# Replacements in a minibinder against transglycosylase SLT domain 1

The target is transglycosylase SLT domain 1 from an uncultured Caudovirales phage.

Target sequence: MPAHTEAATRGDCPQHHAILKRYGLPPKIFGPIAYRESRCSFTSISAIRKSTGRPDVGLLQIQGSWKTVTHRVCRLKPNENHIVALTRPDCQLRVAAYLYADGKGLGHWRATSGTHG

Starting binder: MSEKQEELLESLESKAKFNEPAKLSKEEFENFKKKMKEAGLKVTEVKDEDEKGGEEYMVYAKLESEDGKYIYQFLLFYANGVYELLIVRNPKEQ

Modelled complex:
Amino acid sequence: MPAHTEAATRGDCPQHHAILKRYGLPPKIFGPIAYRESRCSFTSISAIRKSTGRPDVGLLQIQGSWKTVTHRVCRLKPNENHIVALTRPDCQLRVAAYLYADGKGLGHWRATSGTHG
Amino acid sequence: MSEKQEELLESLESKAKFNEPAKLSKEEFENFKKKMKEAGLKVTEVKDEDEKGGEEYMVYAKLESEDGKYIYQFLLFYANGVYELLIVRNPKEQ
């Protein structure tokens, strides 16, 4: 887990460890996931995925298909667009924490966590 | 970058700062979509409905910066009567 711009030096996004911990996302687990998902960037947005019709957004690449969850967890007004809201770090991390706690845990990040079903 | 791509980027940046959504009129939304296509970008469009028949619509395109160091991503959104633009710029990965 590797150094390039400050973001790539360790492969575990140490600049984000404090905020991950604050939201209940263990940095030893989610630091490497964030590196693999977004190269440590809250502003990373994927292309629109064929499977969901939505981009994945942010540090942990939250699926844009999580409309109802995002509205509730981020306390969005009815006219707010949930994908736009997911570009905010507080909303991204609240949704990530919700998903981590939902019984599938790291199953939401299966490809980048090194875990499995 | 082509001349039309430069003109598109300038017009988008006059409307929105990076990572800060900006509200659009319907006319601005349609015009930016048209300009993305005219600039030769690969434009992805997705239309959905909510269960009450309300339309949701998203347009996506990307553009590499002239120096090759960055990727711009342009997102146009429509939902709940609101049109929005988001411009994201991130380092190009290699």

Every structure and binding outcome here comes from prediction, and nothing has been measured.

1. Is the starting binder, our first template, improved by Y60E/F77H? It appears not; predicted binding worsens greatly. Binder Y60, on strand 2, rests against target A47 and I48, while F77, on strand 3, lies against target N81, I83 and V84. The mutant has no reliable docked arrangement. Both replacements bring polar groups to largely hydrophobic patches, a likely cost, though their shares cannot be separated.

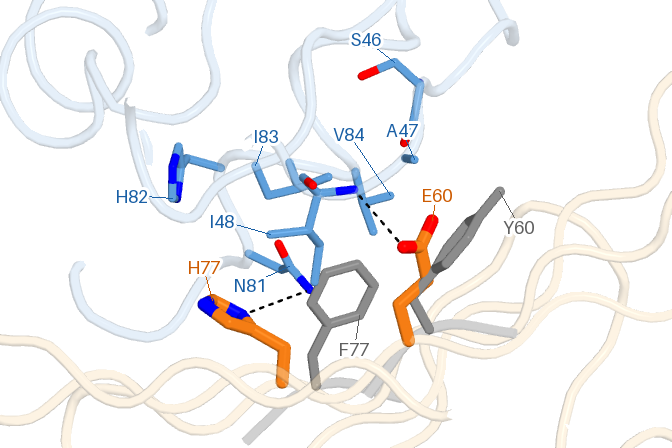
Y60E/F77H near target A47, I48, N81, I83 and V84, with old side chains in gray, new ones in orange and target residues in blue. Dashes in these pictures mark polar contacts in a single prediction; some don't hold up in repeat predictions, and the text doesn't count them.

2. Could you say whether the modelled binder attaches better after N19E/E93G? No, it is predicted to attach about as before. Both are loop positions. E19 leans on target T43 just as N19 does, and position 93 only grazes target R39, with or without a side chain. The template stays.

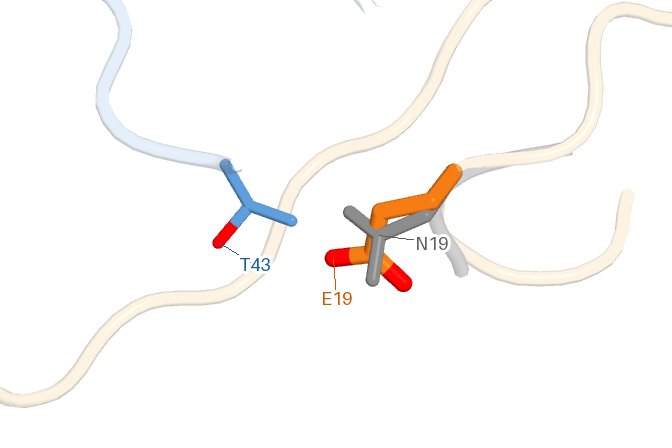
N19E beside target T43.

3. Is the V88K mutant expected to bind less well than the template? Yes, weaker binding is predicted. On strand 4, V88 sits against target T43 and I45. Lysine keeps both contacts and adds a hydrogen bond to the T43 backbone, but binder N90 loses its own bond to that backbone and binder Q73 stops packing against I45. The long, charged side chain seems to disturb its neighbors more than its new bond is worth.

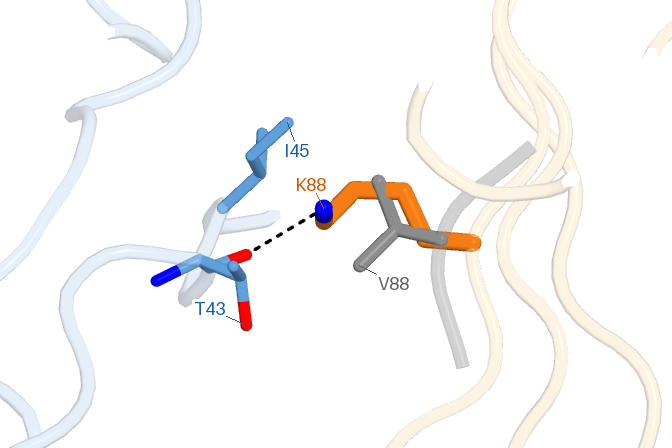
V88K with target T43 and I45.

4. Is F77W/V82A beneficial, detrimental or neutral? Strongly detrimental, by prediction, and no dependable complex emerges. Tryptophan may be too bulky for the place that F77 fills against target N81, I83 and V84. Binder V82, on strand 4, only brushes target N79, which makes it the less likely culprit, although shrinking it could also matter.

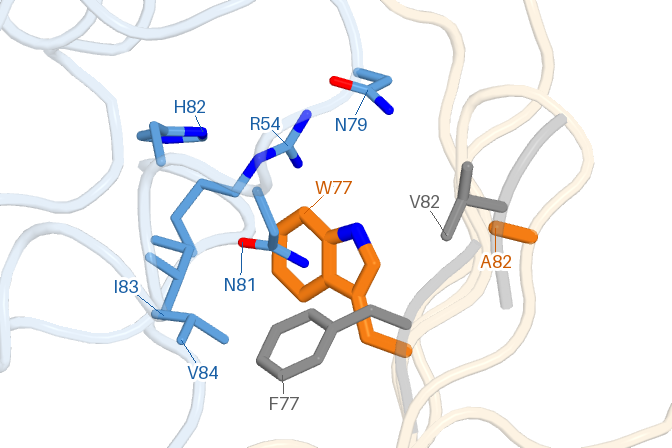
F77W/V82A near target R54, N79, N81, I83 and V84.

5. Does N19D/V82P hurt predicted binding? Yes, it is predicted to hurt badly, leaving the binder's placement uncertain. In the template, N19 touches target T43 and V82 hardly reaches target N79. Mutant 2 tolerates an acid at 19, so suspicion falls on the proline, which lacks a backbone NH and could distort strand 4.

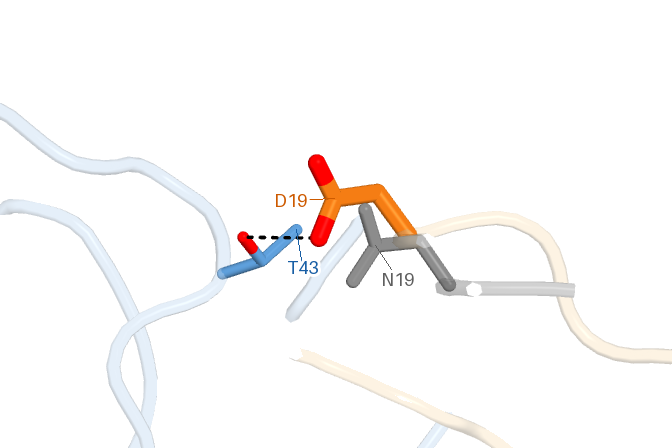
N19D next to target T43.

6. Is the binder improved by N90H? It appears not; predicted binding worsens. From strand 4, the N90 amide hydrogen-bonds to both the backbone and the side chain of target T43. Histidine holds no consistent contact with the target, presumably because its larger ring cannot put polar atoms in the same places.

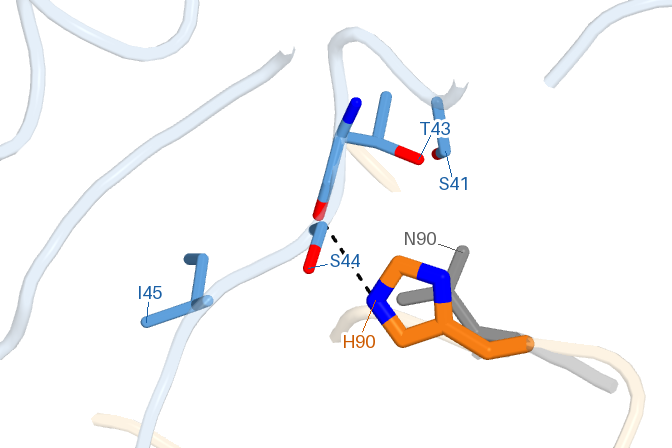
N90H with target S41, T43, S44 and I45.

7. Does the modelled binder attach better after A79R/E84I? Yes, it is predicted to attach better, and this mutant becomes the template. Both original residues are at the margin of contact. On strand 3, R79 now touches target N79 and hydrogen-bonds to the backbone of target P78 and E80, though it comes near the like charge of target K67. On strand 4, I84 packs against target V84, a more natural partner for isoleucine than for glutamate. Elsewhere, binder E56 loses its salt bridge to target R54 but packs against K67. Neither replacement can be credited alone.

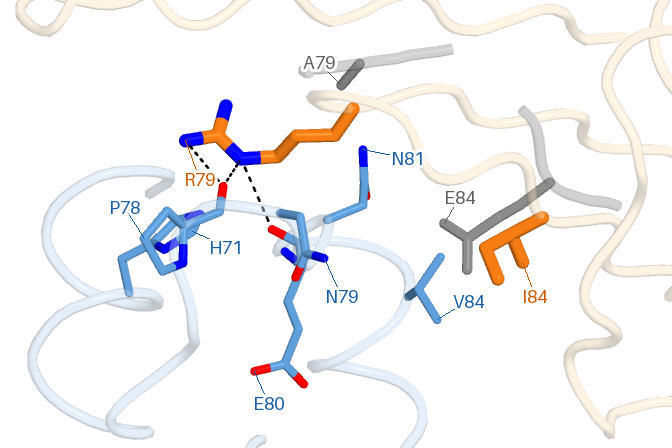
A79R/E84I near target P78, N79, E80, N81 and V84.

8. Would F77W/N90Q be expected to bind less well than the template? Yes, far weaker binding is predicted, with no trustworthy pose. In this template N90 only skims target T43, S44 and I45, whereas F77 still lies against N81, I83 and V84. Tryptophan at 77 is shared with mutant 4, which strengthens the case that it fits poorly, although it is never tested alone.

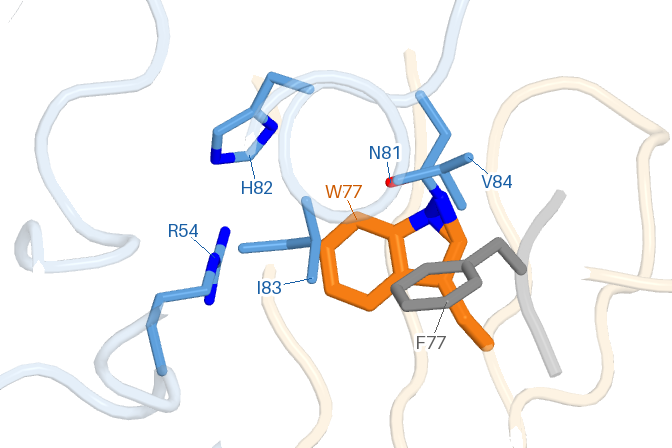
F77W with target R54, N81, H82, I83 and V84.

9. How would you classify N19L/R79A: beneficial, detrimental or neutral? It is predicted to be beneficial and becomes the template. Leucine shifts the contact at loop position 19 from target T43 to T87, whose methyl group offers a nonpolar partner. Restoring A79 gives up the arginine's backbone bonds but removes a positive charge near target K67. Binder E56 regains its salt bridge to target R54, and binder L86 meets target V84. Either replacement could explain the gain, but arginine at 79 is evidently dispensable, while I84 is carried forward.

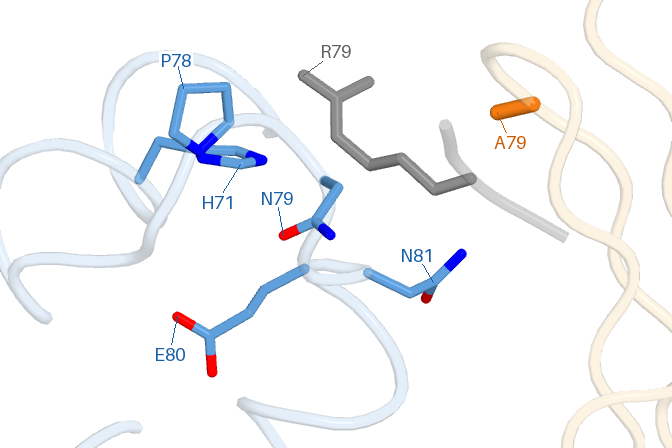
R79A near target H71, P78, N79, E80 and N81.

10. Does E56Y hurt computed binding? No, it is predicted to help, and Y56 joins the template. On strand 2, E56 forms salt bridges with target R54 and K67. Tyrosine gives up both and packs against R54, whose flat guanidinium group and long stem suit an aromatic ring. Binder D50 now pairs with K67, and the backbone of binder E49 hydrogen-bonds to R54. The design plausibly gains packing while other residues take over the polar work.

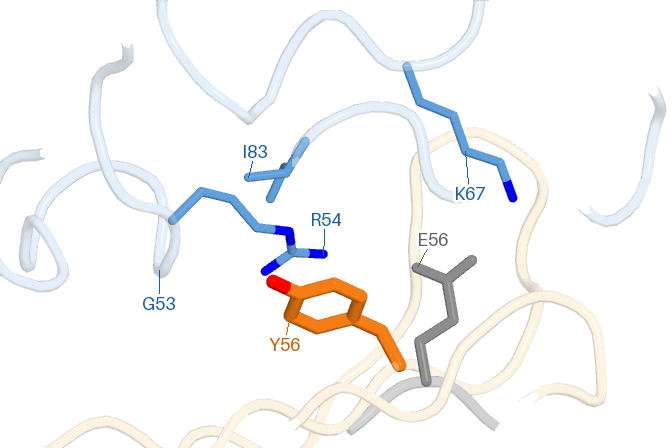
E56Y among target G53, R54, K67 and I83.

11. Is the binder improved by F77K/V88I? It appears not; predicted binding falls sharply, and the docking becomes unreliable. V88I adds just one carbon beside target I45. F77K is more drastic, replacing the ring against target I83 and V84 with a flexible, charged chain. It is the likelier cause, though the pair does not prove it.

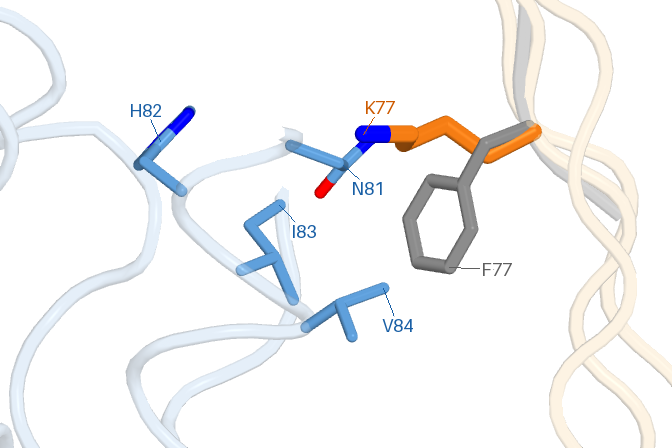
F77K, with the mutant laid onto the template's pose, beside target N81, H82, I83 and V84.

12. Could you say whether T44Q makes the modelled binder attach better? Yes, better attachment is predicted, so Q44 enters the template. On strand 1, T44 packs against target I48. Glutamine keeps that contact and reaches far enough to hydrogen-bond to the I48 backbone, while binder L75 regains contact with target I45. Adding a bond without sacrificing packing probably explains the gain.

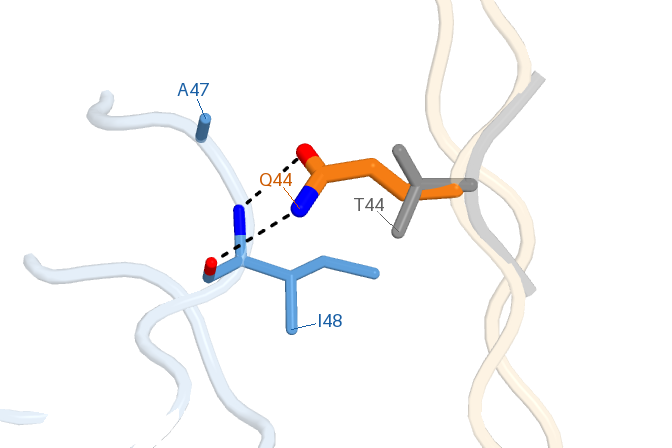
T44Q beside target A47 and I48.

13. Is weaker binding expected from M58P/Y60F? Yes, much weaker binding is predicted, and no convincing complex is found. These strand 2 neighbors flank target I48, with M58 also touching target P55 and Y60 touching target A47. Phenylalanine drops only a hydroxyl, whereas proline removes methionine's reach and may disrupt the strand. Proline is the stronger suspect, but the hydroxyl's value remains unknown.

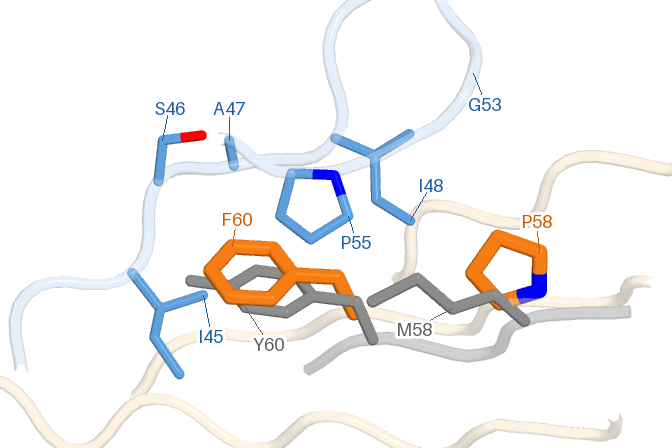
M58P/Y60F near target I45, A47, I48, G53 and P55.

14. Is F77S beneficial, detrimental or neutral? It is predicted to be strongly detrimental. Serine hydrogen-bonds to target N81 but abandons the ring's packing against N81, I83 and V84. Binder I84 picks up contact with N81, while binder Y56 loses target I83 and binder N80 loses its packing with target N79. This single replacement isolates the importance of F77: a small polar group seems unable to stand in for its nonpolar surface.

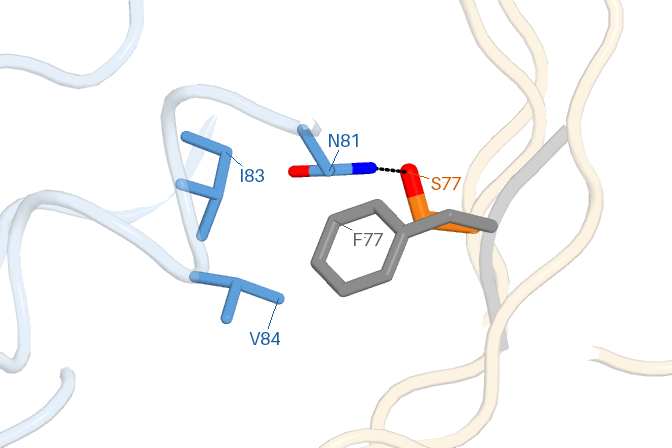
F77S with target N81, I83 and V84.

15. Does P21R hurt modelled binding? Yes, a large loss is predicted, with no settled binding position. Binder P21 sits in a loop against target V84. Proline offers a compact nonpolar surface and restrains the backbone, and a long, charged arginine probably forfeits both advantages.

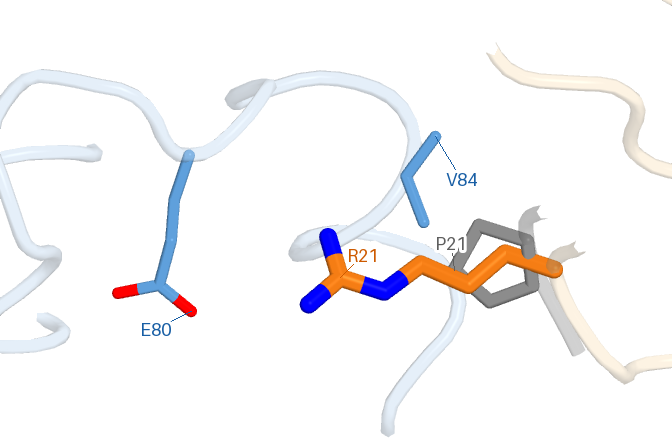
P21R near target E80 and V84.

16. Is the binder improved by D50L? It appears not; predicted binding worsens. Binder D50, on strand 1, packs against target K67 and forms a salt bridge with it. Leucine touches both K67 and target R54 but cannot pair with either charge. The hydrogen bonds from binder E49 to R54 and from binder N80 to K67 also disappear, though N80 gains one to the target P78 backbone. With E56 already replaced, this basic patch seems to need the acid at 50.

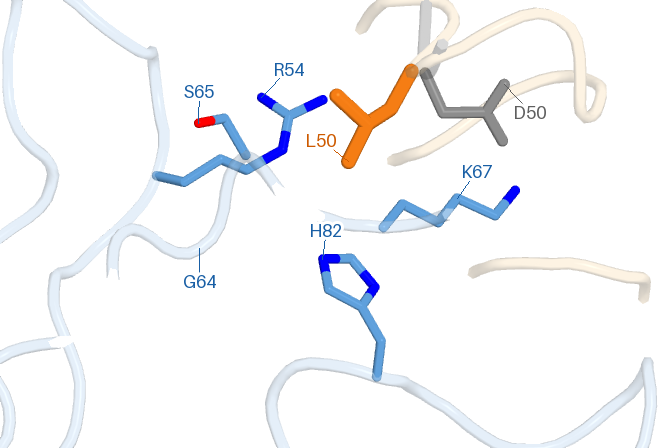
D50L near target R54, S65 and K67.

17. Does the modelled binder attach better after Q73M/E93W? No, it is predicted to attach far less well, and its pose is unresolved. On strand 3, Q73 packs against target I45 and hydrogen-bonds to its backbone, a bond that methionine cannot reproduce. In the terminal loop, E93 rests against target R39. Position 93 tolerates glycine in mutant 2, which points toward Q73M, although a bulky tryptophan could cause trouble of its own.

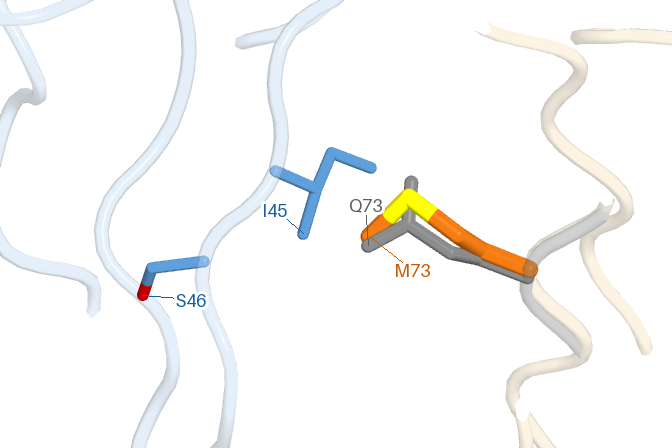
Q73M beside target I45 and S46.

18. Would the E93M mutant be expected to bind less well than the template? No, comparable binding is predicted, and the template is unchanged. Methionine loosens the contact with target R39 to a glancing one and removes the negative charge. As in mutant 2, this position near the binder's end appears to contribute little.

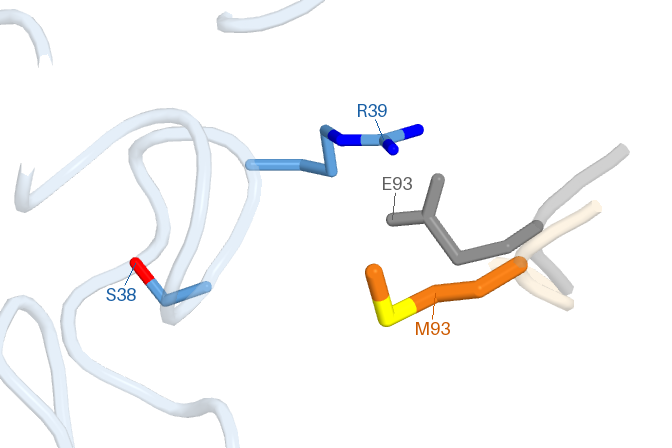
E93M with target S38 and R39.

19. Which describes E49Q: beneficial, detrimental or neutral? Neutral, by prediction, so the template keeps E49. This strand 1 residue hydrogen-bonds to target R54 through its own backbone, and glutamine does the same. The side chain takes no part in that bond, which probably explains why its charge matters so little.

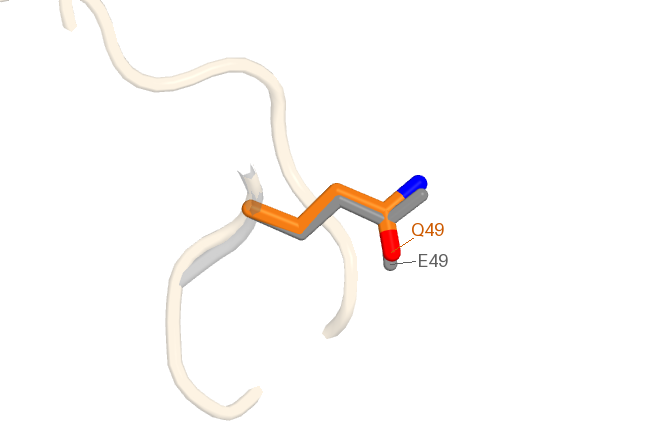
E49Q, with no target residue close enough to be drawn.

The best design overall is mutant 12, which carries N19L/T44Q/E56Y/E84I relative to the start. It has a confidently modelled interface and is predicted to bind far better than the starting binder.

Final binder: MSEKQEELLESLESKAKFLEPAKLSKEEFENFKKKMKEAGLKVQEVKDEDEKGGEYYMVYAKLESEDGKYIYQFLLFYANGVYILLIVRNPKEQ

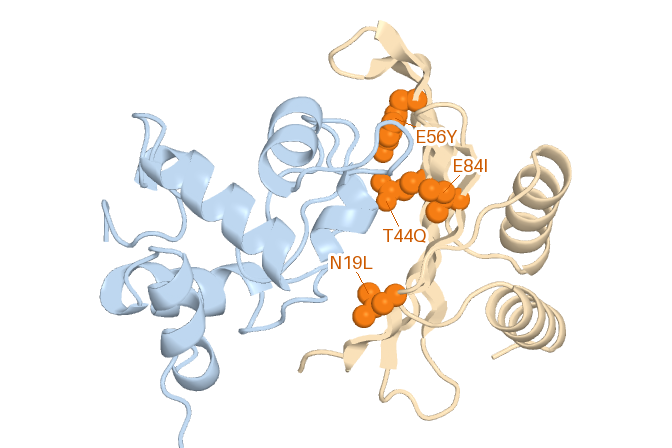
The whole final complex, with the target in pale blue, the binder in pale orange and side chains that differ from the start as orange spheres.

Against this target, the predictions favor nonpolar packing at two patches. At target I83 and V84, they favor phenylalanine at binder position 77 and compact proline at 21. Isoleucine at 84 and leucine at 19 accompany gains nearby, although neither is isolated. Along target I45 to I48, the packing comes from binder V46, M58, Y60, L75 and V88.

The favored polar residues are well-placed amides: binder Q44 and Q73 bond to the backbone of target I48 and I45, and N90 bonds to target T43. At target R54 and K67, the preferred arrangement is tyrosine at binder position 56 together with aspartate at 50, while binder D48 pairs with R54. The side chains at 49 and 93 appear to offer some freedom.

The predictions argue against long, charged residues at 21 and 88, histidine at 90, leucine at 50 and every tested departure from F77. Prolines within strands and the loss of Q73 also look risky, though that evidence comes from paired replacements. A new hydrogen bond appears to pay when the surrounding packing survives, as with T44Q, and not when that packing is lost, as with V88K and F77S.